User: The target is a DNA-binding XRE family transcriptional regulator from Bacteroidota.

Target sequence: MTTTKPNHIGRKIARIRELRGMKQETLAEQLGISQQSVSHIEQSETLDDAKLKEVAKVLGVTKEAIEAFSEEAAINFFNNFQDSSEGTFNNHCTFNPLDKVVELYERLVQAEKDKVVYLEELLKKK

Starting binder: SIRELIRIVSALMRGASRSYRENRAIARELGSPSARATARELRSILIELFLLKIYLEAERDAQ

Here is the predicted structure of the unmutated complex.
């Protein structure tokens, strides 16, 4: 069993807030609640849907993006920076953002092509 | 520009989210391994788009 739970919503919120460089005080102010309440949210495994949507809105993401966020994916993201040996979160250093946009677009197009292929195979079954 | 990239990434996130839901639904309904693999790839794409958006917004704000 892993030491981290994939569905710990509070930890995902904390990680996303930290990635944005946002302090707990700032999140609290924008939500209209105390910093202590934000700390409690980030320690909670679950959050009701309405609060999660409010938090997502303040963080500039969607509820689905928070739910999809994976500590394994974040670790892989940071490992890519470490594999470049000088590992920094520098905008100008280790990759070209335009190249990454193109890569992700091409992968999305390929996923749509894959869907067409497997749907055609299903129609030809049996 | 960075603002144009953020706009493009946001649009890709919306498309990836819809495609992810569709492929996941097909995988569940029909038990298709291909649909499940495609949904898994789309989930990875969505996470990367999200992280890229955060990165680009930080770059914009540092200017």
């Amino acid at each position: 069993m892993t030491t981290t739970k994939p569905n710990h919503i509070g930890r995902k919120i904390a990680r996303i807030r930290e990635l944005r460089g946002m302090k707990q005080e700032t999140l609290a102010e924008q939500l209209g609640i105390s910093q202590q309440s934000v700390s409690h949210i980030e320690q909670s495994e679950t959050l009701d849907d309405a609060k999660l949507k409010e938090v997502a809105k303040v963080l500039g993401v969607t509820k689905e993006a928070i739910e999809a966020f994976s500590e394994e994916a974040a670790i892989n993201f940071f490992n890519n920076f470490q594999d470049s040996s000088e590992g920094t979160f520098n905008n100008h250093c280790t990759f070209n953002p335009l190249d990454k946009v193109v890569e992700l677009y091409e992968r999305l197009v390929q996923a749509e092509k894959d869907k067409v292929v497997y749907l055609e195979e299903l129609l030809k079954k049996k | 520009s960075i603002r144009e990239l953020i706009r493009i990434v946001s649009a890709l996130m919306r498309g990836a989210s819809r495609s992810y839901r569709e492929n996941r639904a097909i995988a569940r309904e029909l038990g298709s391994p291909s649909a499940r693999a495609t949904a898994r790839e789309l989930r990875s794409i969505l996470i990367e788009l999200f992280l890229l958006k955060i990165y680009l917004e930080a770059e914009r704000d540092a200017q």

Model: The structures and binding effects discussed here are a prediction model's estimates, presumably sensible but not measured.

User: What does L42V/E57K do to the binder?

Model: Predicted affinity is about the same, so the starting design remains the baseline. On the binder's second helix, L42 rests against target A111, while the smaller valine meets target L108. Reversing the charge at 57 removes a salt bridge to target R20. Binder I45 gains contacts with target L104 and L108, which may offset that loss.

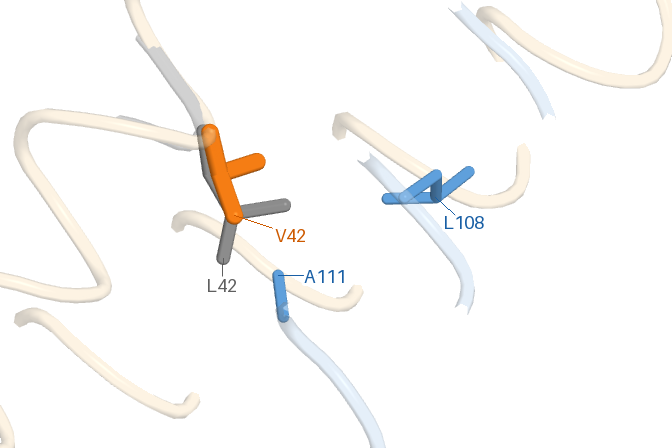
L42V near target L108 and A111, with the old binder overlaid on the new pose, the old side chain gray, the new one orange and target residues blue. These views use one predicted model apiece and draw its polar contacts as dashes; the text counts only contacts that most of the models share.

User: What about S10D/S34E?

Model: This variant is predicted to bind about as well as the baseline and is not kept. Position 10, on the binder's first helix, has no stable target contact either way. On the second helix, E34 lies against target Y118 as serine does, though it brings a negative charge near target E121.

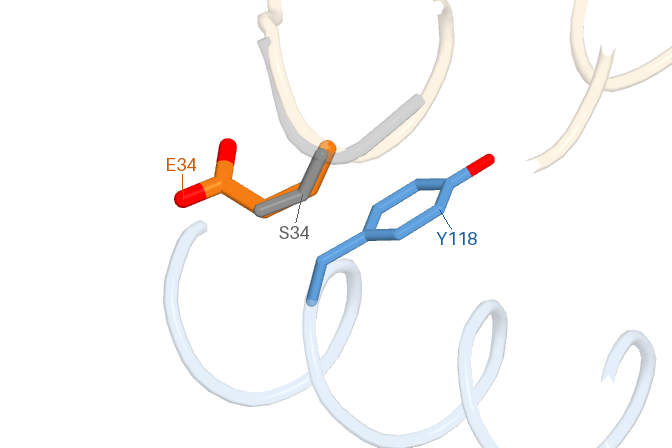
S34E beside target Y118, with the old binder overlaid on the new pose.

User: And N23M/A58N?

Model: It is predicted to bind far better and becomes the baseline. On the first helix, N23 hydrogen-bonds to target Y118, whereas methionine lays a flexible, nonpolar chain against target K115 and Y118. Nearby, binder S19, I26 and E29 gain contacts with target K115, L119 and L122, respectively. On the second helix, N58 hydrogen-bonds to the backbone of target L19, where alanine has no lasting contact. Either mutation, or both, could account for the gain.

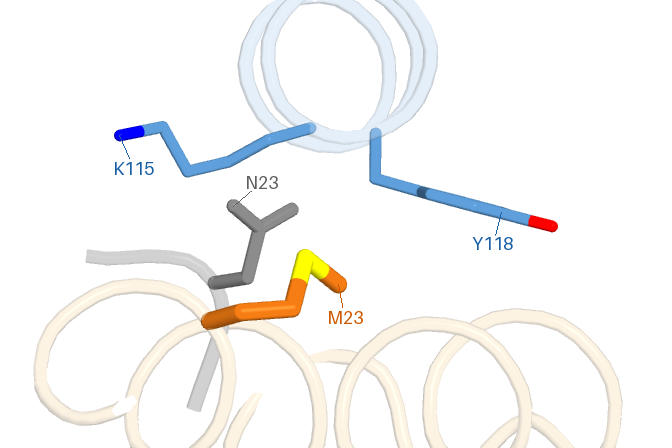
N23M with target K115 and Y118.

User: How does L51I fare?

Model: Predicted affinity is far lower, so leucine stays. Binder L51, on the second helix, sits against target A74 and F77. Isoleucine keeps both and adds target F78, so the contacts alone don't explain the drop. Branching closer to the backbone may fit this site poorly.

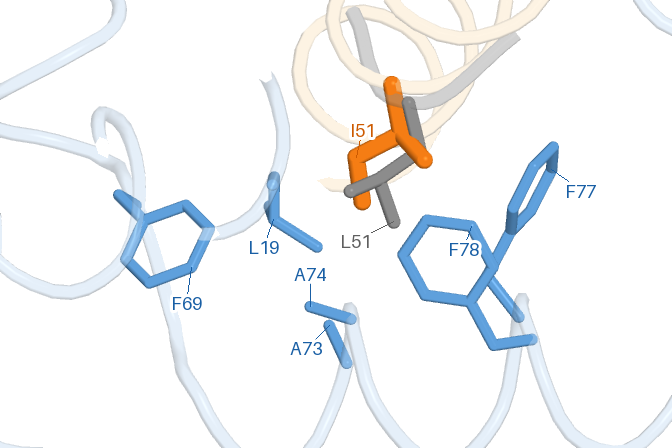
L51I among target residues including A74, F77 and F78.

User: What happens with F50Q?

Model: Predicted affinity is higher, and the mutation joins the baseline. On the second helix, F50 touches target I16, V61, A65 and F69. Glutamine retains only V61 and A65 but hydrogen-bonds to the A65 backbone, and binder K53 gains contact with target G60. Satisfying a backbone polar group plausibly outweighs the lost aromatic packing.

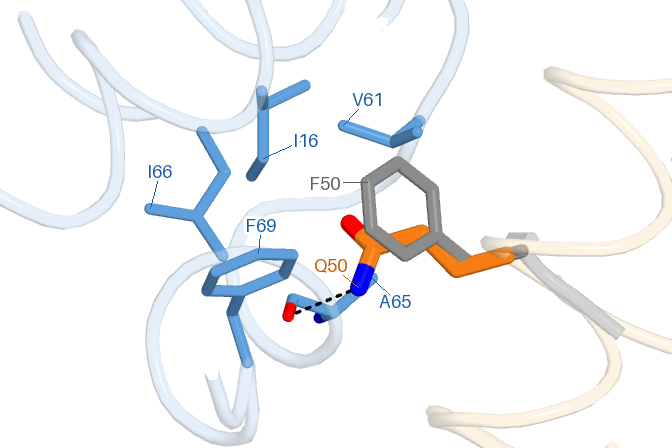
F50Q near target I16, V61, A65 and F69.

User: What does E22S/Y55F do?

Model: It leaves predicted affinity essentially unchanged, and the baseline stands. Binder E22 forms a salt bridge with target K115, which serine replaces with a hydrogen bond. At binder position 55, either ring lies against target F78 and F81, suggesting that the tyrosine hydroxyl adds little.

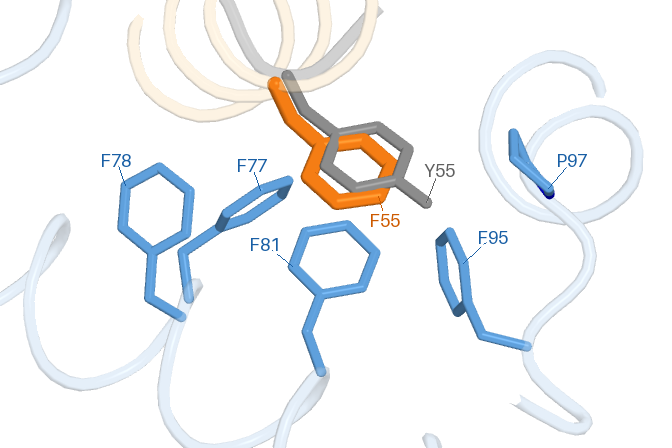
Y55F among target residues including F78 and F81.

User: And L46G?

Model: The variant is predicted to bind far worse and is dropped. L46, on the second helix, covers target E64 and A65, while glycine has no side chain to do so. Binder M13, A16 and S17 also lose contacts. Both the gap and glycine's tendency to destabilize helices probably contribute.

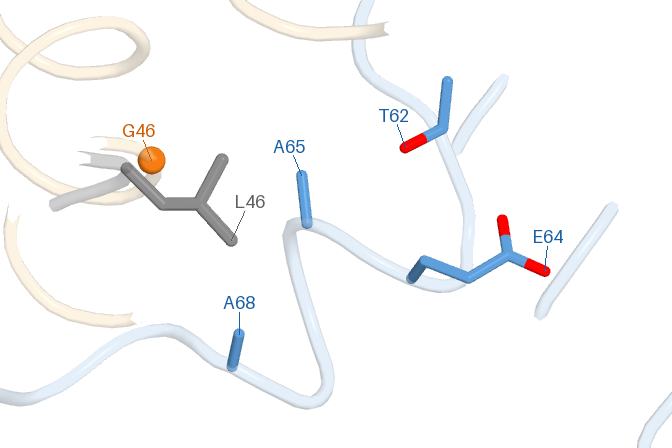
L46G near target T62, E64, A65 and A68.

User: How about E29D?

Model: Predicted binding is much the same, so E29 stays. Both acidic side chains reach target L122 from the first helix, and being one carbon shorter seems to matter little.

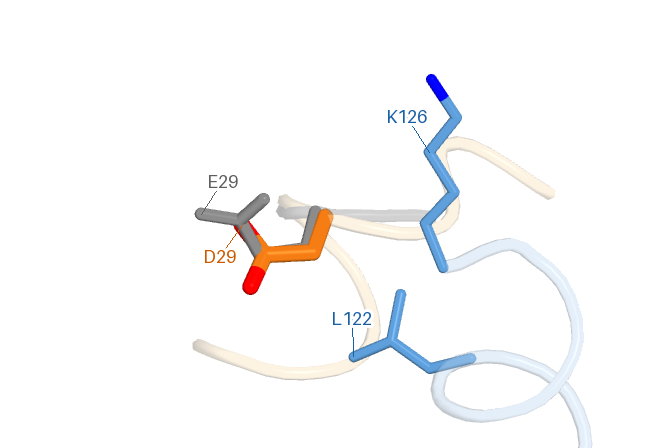
E29D beside target L122 and K126.

User: What is the effect of L30F?

Model: There is little change in predicted affinity, and it is not adopted. L30, on the first helix, touches target Y118, E121 and L122, while phenylalanine keeps only L122. Neighboring binder residues lose contacts too, but new ones may compensate, including a salt bridge from binder R24 to target E67.

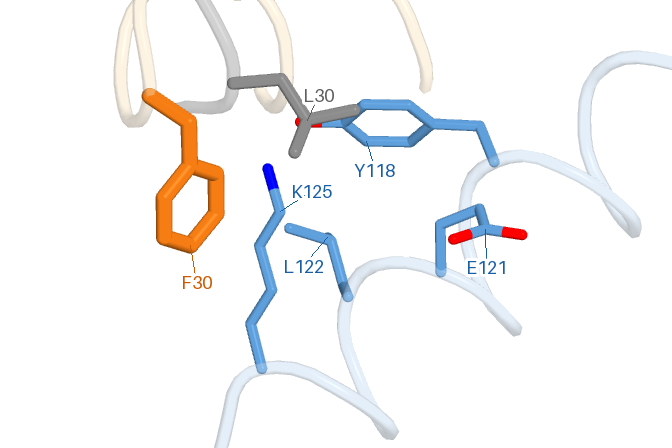
L30F with target Y118, E121, L122 and K125.

User: And R14S/I47L?

Model: This pair is predicted to bind on a par with the baseline and is set aside. Binder R14 only grazes target T62, so serine has little to lose. At 47, on the second helix, leucine trades target A68 for F69, S70 and A73, apparently a comparable way to seat a nonpolar side chain.

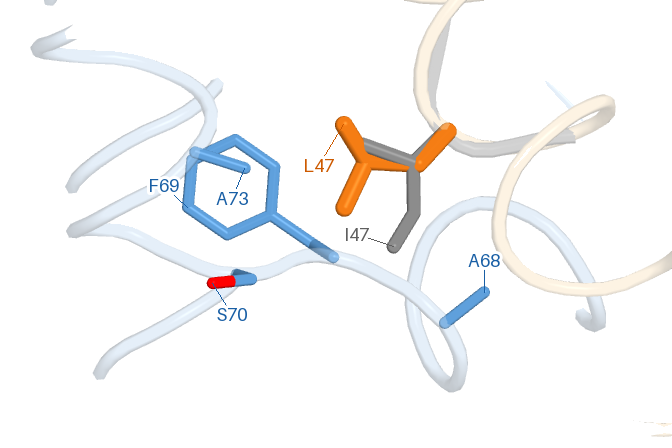
I47L near target A68, F69, S70 and A73.

User: What does I45L change?

Model: Predicted affinity holds level, and I45 is retained. Both isomers lie against target R107 and L108 from the second helix. Leucine also reaches target L104, but binder S44 loses its hydrogen bond to target R107, so the changes may cancel.

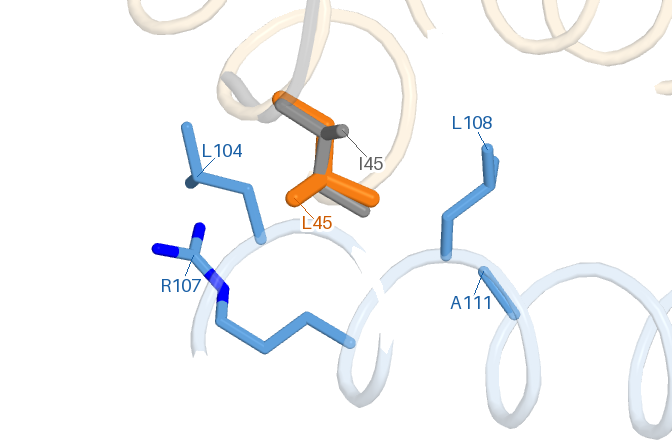
I45L with target L104, R107, L108 and A111.

User: How does M23W compare?

Model: It is predicted to bind worse, so methionine stays. Tryptophan still meets target K115 and Y118, but binder S19, I26 and E29 lose the contacts that appear with N23M/A58N. The bulky, rigid ring may stop the first helix from settling against the target.

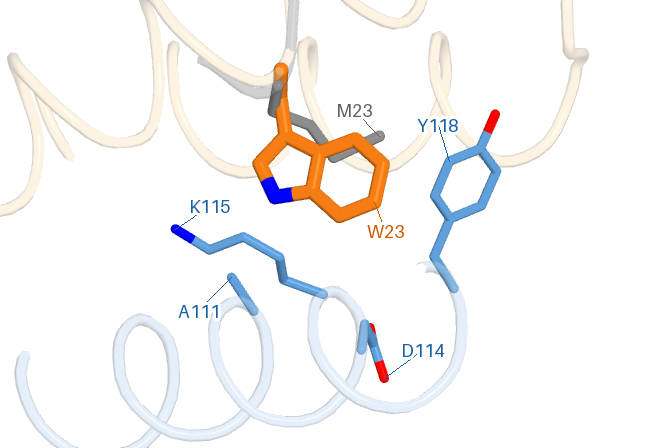
M23W near target A111, D114, K115 and Y118.

User: What about K53V?

Model: Predicted affinity hardly moves, and the baseline is unchanged. K53, on the second helix, rests on target loop residue G60 and hydrogen-bonds to its backbone. Valine only brushes that glycine, which suggests the bond is dispensable.

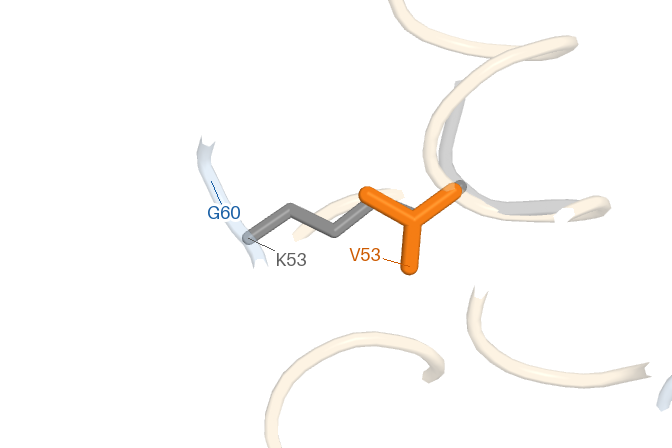
K53V beside target G60.

User: And L49A?

Model: The variant is predicted to bind similarly and is not carried forward. L49, on the second helix, leans on target L104, which alanine scarcely reaches. Binder L12 picks up target L104 and L108, perhaps making up for the smaller side chain.

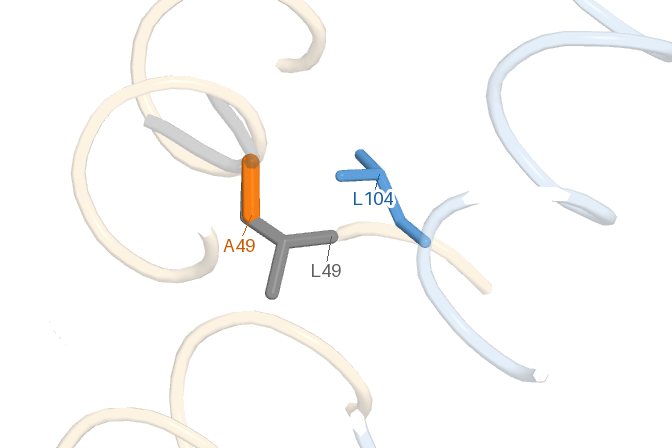
L49A beside target L104.

User: What happens with M13D?

Model: Predicted affinity is much lower, so M13 remains. Methionine reaches from the first helix to target V61, whereas aspartate loses that contact and only skims target T62. A short, charged group is probably a poor substitute beside a nonpolar valine.

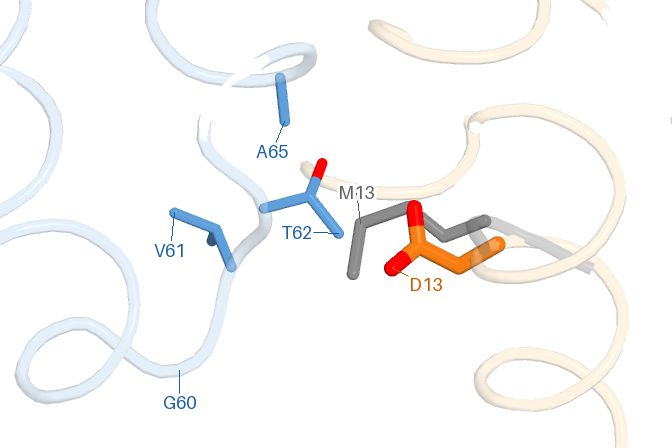
M13D near target G60, V61, T62 and A65.

User: How does R43Y fare?

Model: It is predicted to bind far worse and is discarded. On the second helix, both residues touch target A68 and hydrogen-bond to its backbone, and tyrosine even removes a positive charge near target K12. Binder S17 switches its hydrogen bond from target T62 to E64, but the contacts offer no clear reason for so large a loss.

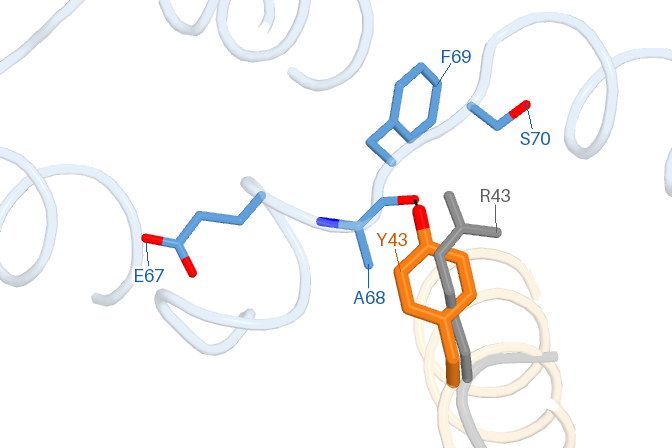
R43Y with target E67, A68, F69 and S70.

User: What about E22T/L51R?

Model: Much lower affinity is predicted, and neither mutation is kept. Binder T22 touches target K115 without glutamate's salt bridge. R51 loses leucine's hold on target A74 and F77, the binder shifts, and its M13 and S17 lose target V61 and T62. A charge at this nonpolar site is the likelier cause, since E22S/Y55F tolerates losing the same salt bridge, though this variant cannot separate the two.

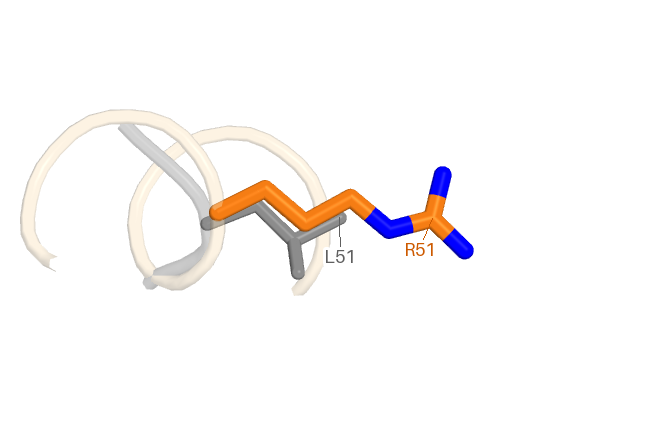
L51R with the old binder overlaid on the new pose and no target residue near enough to draw.

User: And K53R?

Model: This mutation is predicted to make binding far worse, so lysine stays. Arginine keeps both the contact and the backbone hydrogen bond with target G60, while binder R43 loses its packing against target A68. That hardly explains the size of the effect. Since valine is tolerated, arginine's larger head group may be hard to accommodate.

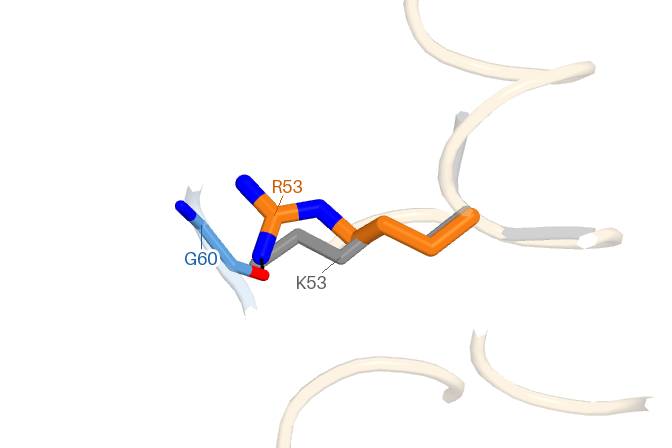
K53R beside target G60.

User: What does G15R do?

Model: Predicted affinity is about equal to the baseline's, and G15 stays. Glycine, on the first helix, makes only glancing contact with target E112. Arginine forms a salt bridge with it and touches target L108, but the cost of desolvating and ordering a long side chain may absorb the benefit.

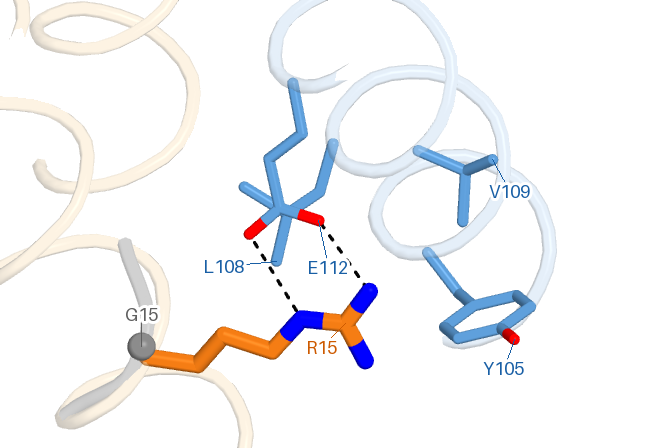
G15R near target Y105, L108, V109 and E112.

User: Which design comes out best?

Model: The N23M/F50Q/A58N variant, which has a confidently modelled interface and is predicted to bind far better than the start.

Final binder: SIRELIRIVSALMRGASRSYREMRAIARELGSPSARATARELRSILIELQLLKIYLENERDAQ

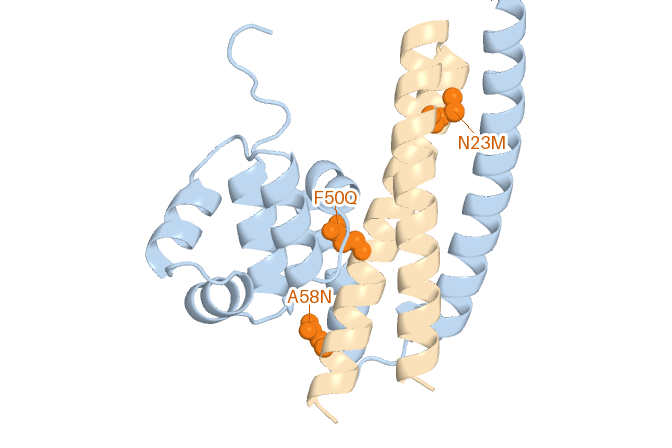
The final complex, with the target pale blue, the binder pale orange and the side chains changed by N23M/F50Q/A58N as orange spheres.

User: What does this target want from a binder?

Model: The predictions favor two helices with well-fitted nonpolar side chains: binder M13 against target V61, L46 against target E64 and A65, and L51 against target A74 and F77. They also favor amides that reach the target's backbone, with binder Q50 bonding to A65 and N58 to L19. The support for N58 is shared with binder M23, whose flexible chain lies along target K115 and Y118. At binder position 43, arginine is strongly preferred to tyrosine.

Binder positions 15, 29, 30, 45 and 49 accept the substitutions tried, without predicted gain. The predictions argue against aspartate at 13, glycine at 46, tryptophan at 23 and probably a charge at 51. Even conservative mutations need care, since L51I and K53R keep their target contacts yet are predicted to bind far worse.